# Fitting a helical minibinder to a nuclear transport factor 2 family protein

How can a binder cover a greasy surface while accommodating the charges around it? The target, a nuclear transport factor 2 family protein from a Candidatus Bathyarchaeota archaeon, presents aromatic and aliphatic side chains close to both acidic and basic ones.

Target sequence: MIYCPNCGSQIDEADAFCRRCGFNIAQIRGALESPKEQEAVKSVIIQRIEGIRMRDAEAIRKLIDIDNYTKFDDWPPFERQGLDGLKREADALKVLKEYNYEISDLRIDIFGNTALASFIIRYRGRIRELDFNVRSRVTMVLAKVSDEWKIVHEHWSRFPEKEWVRRRFPFLY

Starting binder sequence: VLDEIERLVAEYQKIPNPTEDDLNALMDRLINVMKTRMKNDPEEEIQDMNFLLVQIFIVFYHQIKQ

The binder has 66 residues, so any higher residue number belongs to the target. All structures and binding changes here come from computation, and none is measured. Each mutant is made from, and compared with, the best design so far, called the working design.

## 1. N24M

Does N24M raise binding?

Prediction: It doesn't; it lowers it. Asn24, on binder helix 2, hydrogen-bonds to target Arg128. Methionine lies against that arginine without the bond, and binder Met27 loses its own contact with Arg128. A polar partner seems to suit this spot better.

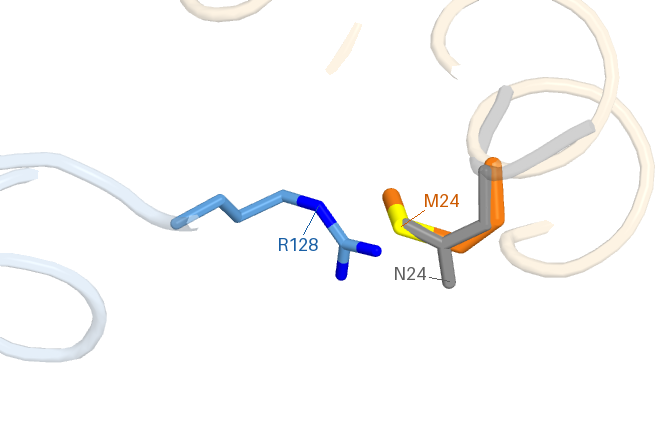
N24M beside target Arg128, with the old side chain in gray, the new one in orange and the target's residues in blue. The close-ups each come from a single predicted structure, whose polar contacts are dashed; some don't hold up in repeat predictions, and the text doesn't count them.

## 2. H62E

Does H62E make this a weaker binder?

Prediction: Yes, weaker. His62, on binder helix 3, rests against target Arg88 and hydrogen-bonds to Asp91. Glutamate still reaches Arg88, but trades the bond for a negative charge near Asp91. Repulsion between the two acids is a likely cost.

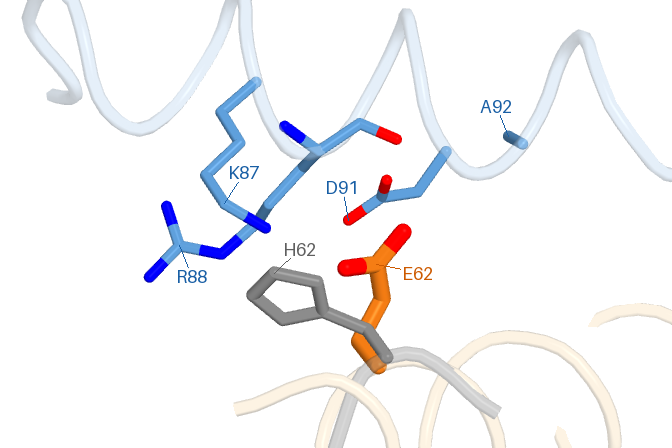
H62E with target Lys87, Arg88, Asp91 and Ala92.

## 3. M27R

For binding to the target, is M27R an upgrade or a downgrade?

Prediction: A downgrade. Met27, on binder helix 2, offers target Arg128 a neutral surface. Arginine touches both Arg128 and Leu130, but brings two positive charges together. The salt bridge from binder Asp28 to Arg128 also disappears, suggesting that the new charge disrupts a useful pairing.

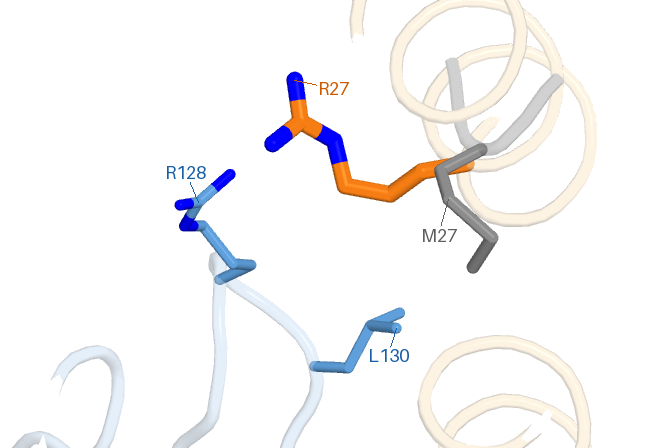
M27R with target Arg128 and Leu130.

## 4. K65Q

Does K65Q strengthen binding?

Prediction: It does. Near the end of binder helix 3, lysine and glutamine both lie against target Asp91, so the local contacts do not explain the gain. Elsewhere, binder Glu44 picks up target Trp164 and a salt bridge to Arg167, while binder Leu2 and Asp3 lose contacts. K65Q enters the working design.

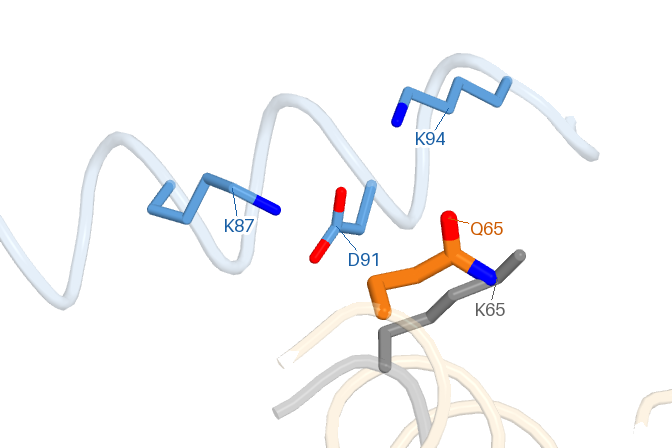
K65Q with target Lys87, Asp91 and Lys94.

## 5. I31W

Does I31W weaken the binder's hold on the target?

Prediction: Yes, it weakens it. Ile31, on binder helix 2, sits against target Glu129 and Leu130. Tryptophan, although larger, keeps only Leu130. Its broad, rigid ring probably fits this loop less well than a compact branched chain.

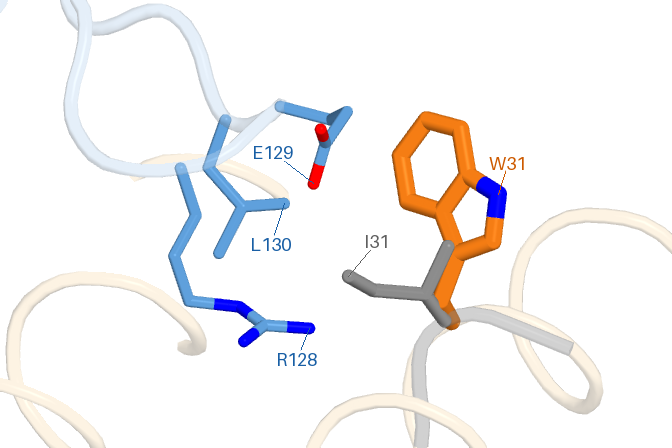
I31W with target Arg128, Glu129 and Leu130.

## 6. D48V + F57L

Is the D48V + F57L mutant an upgrade or a downgrade for binding?

Prediction: A downgrade. Both replacements lie on binder helix 3. Asp48 forms a salt bridge with target Lys162, which valine exchanges for contact with Trp164. Binder Phe57 spans target Val95, Ile127 and Arg128, whereas leucine misses Val95. Either loss could matter, and this mutant cannot separate them.

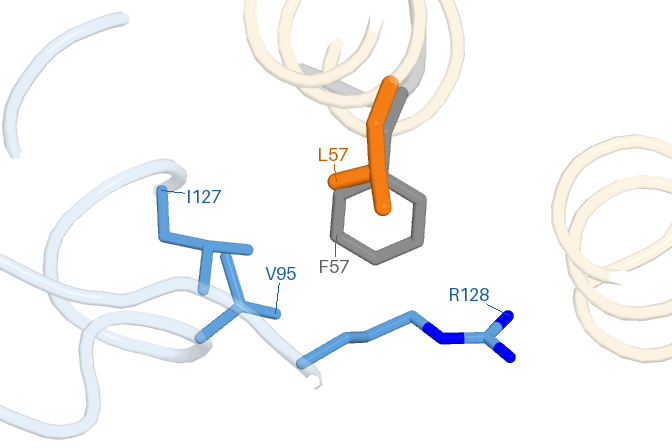
F57L with target Val95, Ile127 and Arg128.

## 7. D28W

Does D28W improve binding?

Prediction: It doesn't; it lowers it sharply. Asp28, on binder helix 2, makes a salt bridge with target Arg128, despite lying near the acidic Glu129. Tryptophan finds no lasting contact. Binder Met27 and Glu44 also lose their partners, and contacts regained by helix 1 apparently fail to compensate.

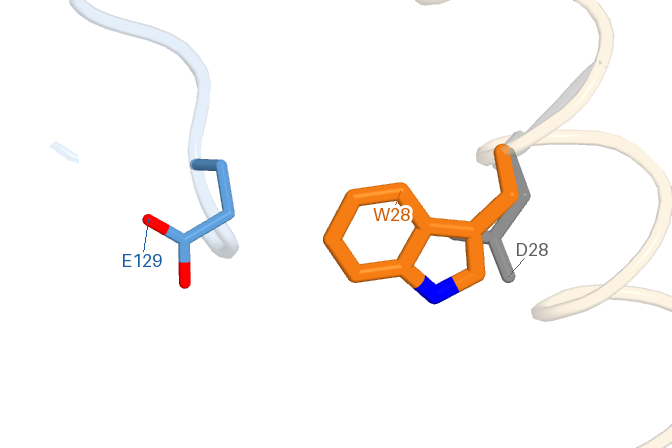
D28W near target Glu129, with the old binder laid onto the new pose.

## 8. D28Q

Is the binder weaker with D28Q?

Prediction: Yes, weaker. Glutamine removes the binder's negative charge near target Glu129, but only grazes that residue and gives up the salt bridge to Arg128. Both replacements at position 28 suggest that the attraction to Arg128 outweighs any repulsion from Glu129.

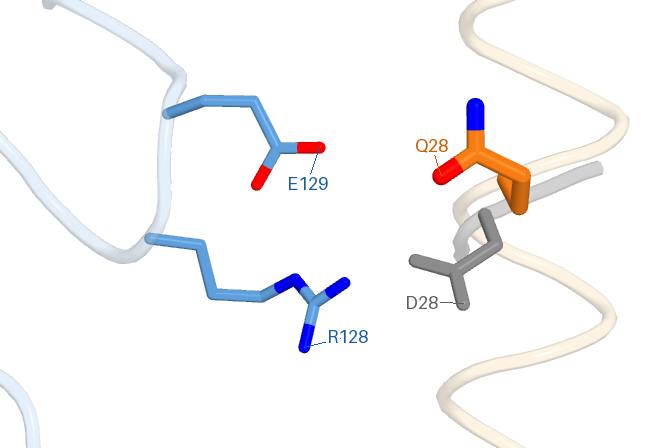
D28Q with target Arg128 and Glu129.

## 9. F51S

Is F51S a step up or a step down in binding?

Prediction: A step down. Phe51, on binder helix 3, covers target Trp75, Phe132, Val134 and Arg158. Serine hydrogen-bonds to Arg158 but abandons the nonpolar patch. The new bond probably cannot repay the loss of buried hydrophobic surface.

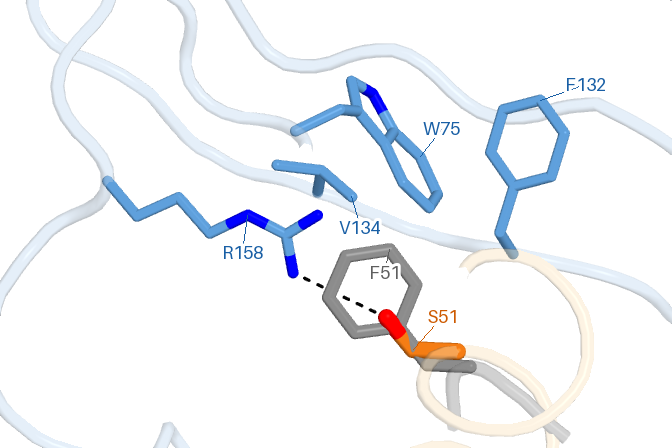
F51S with target Trp75, Phe132, Val134 and Arg158.

## 10. N50K + F51L

Does N50K + F51L raise binding?

Prediction: It does. On binder helix 3, Asn50 only brushes target Leu130 and Asp131, whereas lysine lies along Leu130 and forms a salt bridge with Asp131. Leucine at binder position 51 keeps target Trp75 and Val134 while releasing Phe132 and Arg158. Binder Gln47 gains a hydrogen bond to Asp131, and the backbone of Asn24 gains one to Arg128.

The new charge pair is a plausible contributor, but neither replacement is tested alone. Both join K65Q in the working design.

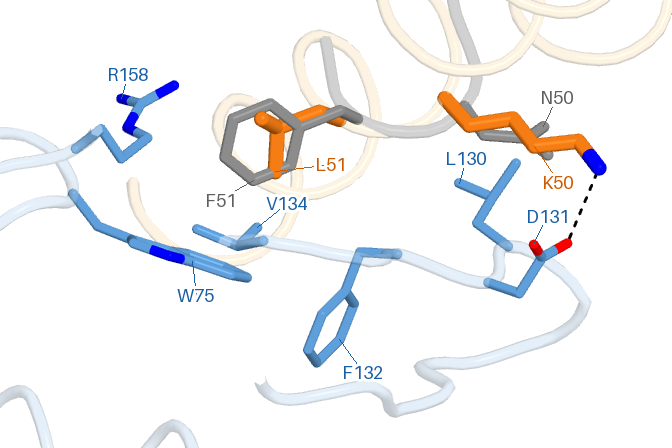
N50K + F51L with target Trp75, Leu130, Asp131, Phe132, Val134 and Arg158.

## 11. H62E

Does H62E make the updated working design a weaker binder?

Prediction: Yes, weaker. Binder His62 touches target Lys87 and Arg88 and hydrogen-bonds to Asp91. This time glutamate forms a salt bridge with Arg88, yet it still sits near Asp91 without the hydrogen bond. As in mutant 2, binder Ile58 also loses target Ala92. The added attraction seems too little to offset these costs.

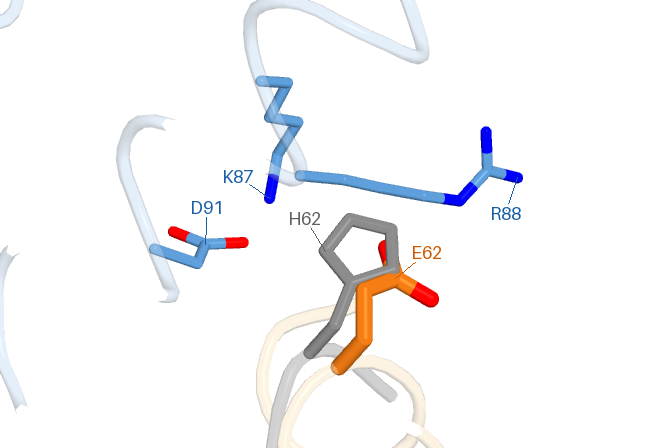
H62E with target Lys87, Arg88 and Asp91.

## 12. V54I

For binding, is V54I an upgrade or a downgrade?

Prediction: Neither; a sideways move. Val54, on binder helix 3, nestles among target Trp75, Ile127, Leu130 and Phe132. Isoleucine keeps all but Ile127. Binder Leu51 gains Phe132, while Lys50 and Leu53 stop resting on Leu130, so the extra carbon appears to reshuffle contacts without benefit. The working design keeps valine.

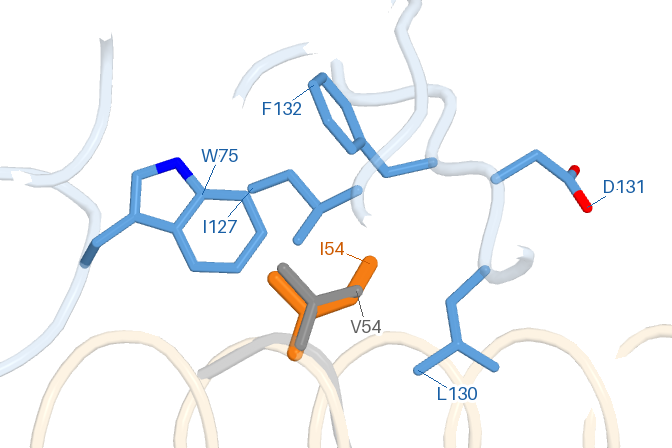
V54I with target Trp75, Ile127, Leu130, Asp131 and Phe132.

## 13. E44W

Does E44W increase binding?

Prediction: It doesn't; binding falls steeply. Glu44, on binder helix 3, forms a salt bridge with target Arg167, which tryptophan cannot supply. That loss may contribute, but the mutant cannot be placed reliably on the target, so its contacts and the cause of the drop remain uncertain.

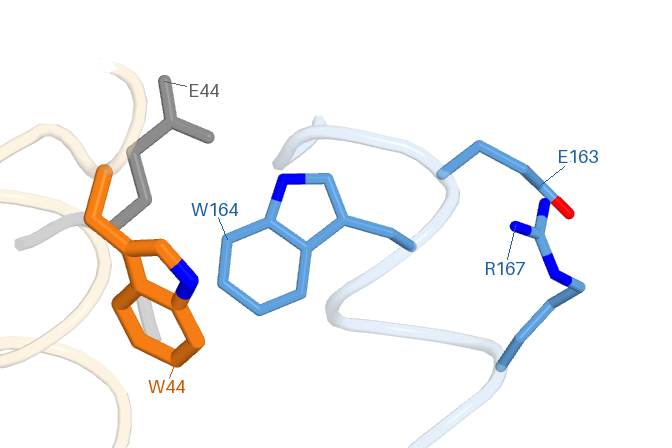
E44W with target Glu163, Trp164 and Arg167.

## 14. I31N + H62E

Does I31N + H62E make the binder weaker?

Prediction: Yes, far weaker. Asparagine at binder position 31 hydrogen-bonds to target Glu129 but loses isoleucine's snug contact with Glu129 and Leu130. Binder Glu62 again exchanges a hydrogen bond to target Asp91 for a like-charge encounter. The binder shifts, and its Glu44 parts from target Arg167. H62E alone costs less, suggesting that I31N adds to the damage, at least in this pairing.

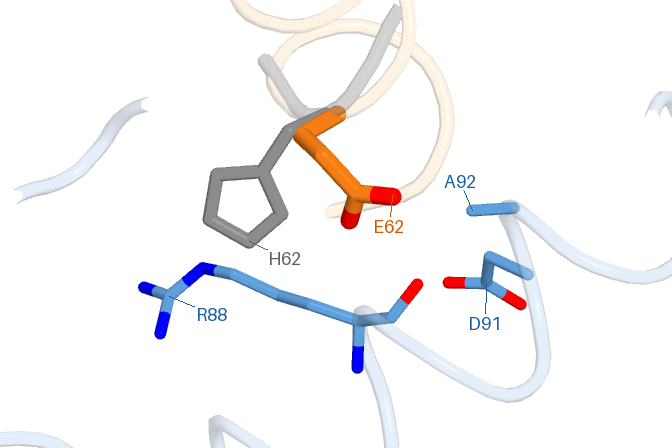
H62E with target Arg88, Asp91 and Ala92, with the old binder laid onto the new pose.

## 15. H62D + Q65K

Is H62D + Q65K an upgrade or a downgrade for binding?

Prediction: A downgrade. Aspartate at binder position 62 forms a salt bridge with target Arg88 but lacks histidine's bond to Asp91. Residue 65 touches Asp91 as either glutamine or lysine. Because this mutant both removes His62 and reverses K65Q, either replacement could contribute.

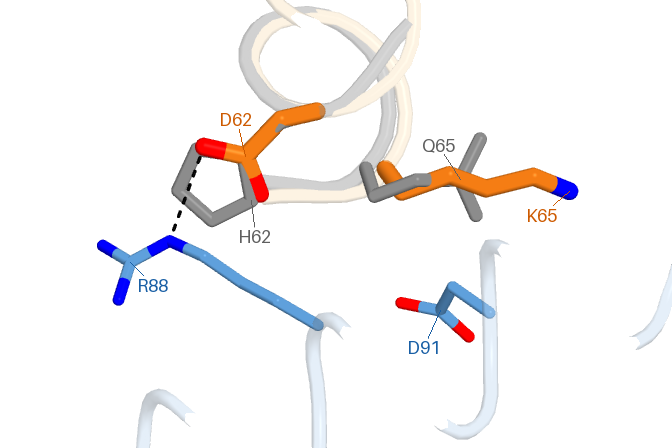
H62D + Q65K with target Arg88 and Asp91.

## 16. V54A

Does V54A raise binding?

Prediction: It does. Alanine at binder position 54 keeps target Trp75 and Leu130 but loses valine's contacts with Ile127 and Phe132. The gains lie elsewhere: binder Ile58 reaches target Trp75, binder Val59 meets target Pro76, and binder Glu44 hydrogen-bonds to the backbone of target Trp164. A smaller side chain may let helix 3 settle in a way that valine and isoleucine do not. V54A enters the working design.

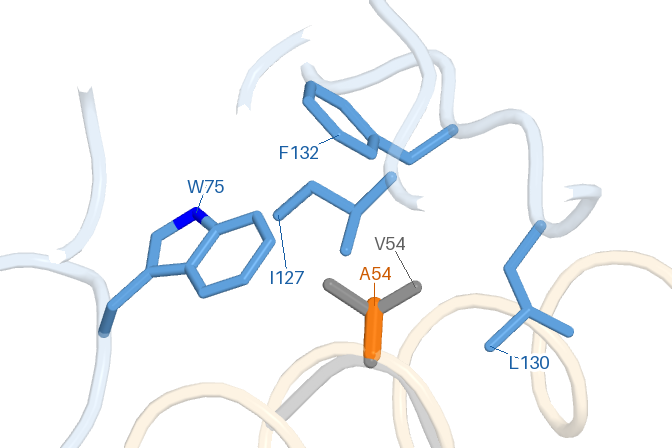
V54A with target Trp75, Ile127, Leu130 and Phe132.

## The resulting design

The best design overall carries N50K + F51L + V54A + K65Q. It is predicted to bind far better than the start, through a confidently modelled interface formed by helices 2 and 3.

Final binder sequence: VLDEIERLVAEYQKIPNPTEDDLNALMDRLINVMKTRMKNDPEEEIQDMKLLLAQIFIVFYHQIQQ

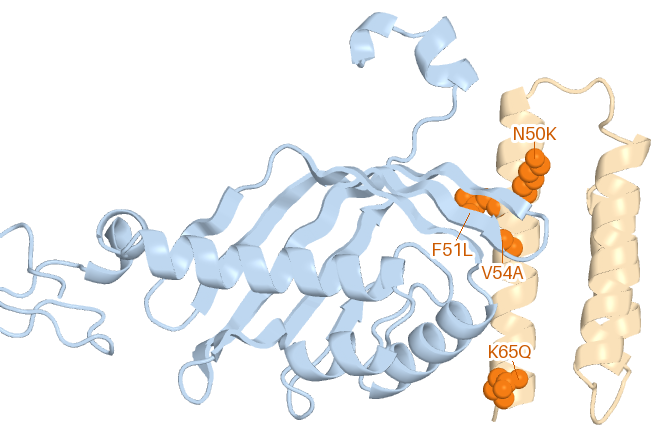
The final complex, with the target in pale blue, the binder in pale orange and the side chains that differ from the start as orange spheres.

## What this target wants from a binder

The predictions favor a nonpolar face on binder helix 3, with side chains sized to fit. Leu51, Phe57 and Ile58 cover the target surface formed by Trp75, Ala92, Val95, Ile127 and Val134. Position 51 appears to need hydrophobic bulk, whereas position 54 does best with alanine, the smallest residue tried there.

Around that face, the favored design pairs binder Asp28 with target Arg128, binder Asp48 with target Lys162, and binder Lys50 with target Asp131. Only the first of these pairs is probed by single replacements. On helix 2, the predictions also prefer polar Asn24 and neutral Met27 beside target Arg128, and compact, hydrophobic Ile31 against target Leu130. Toward the ends of helix 3, they favor Glu44 near target Glu163 to Arg167, and hydrogen-bonding His62 and neutral Gln65 beside target Asp91.

They argue against an acid at binder position 62, arginine at 27, serine at 51, and tryptophan at 28, 31 or 44. In these models, a new salt bridge or hydrogen bond has to be weighed against the contacts it displaces and the charges next to it.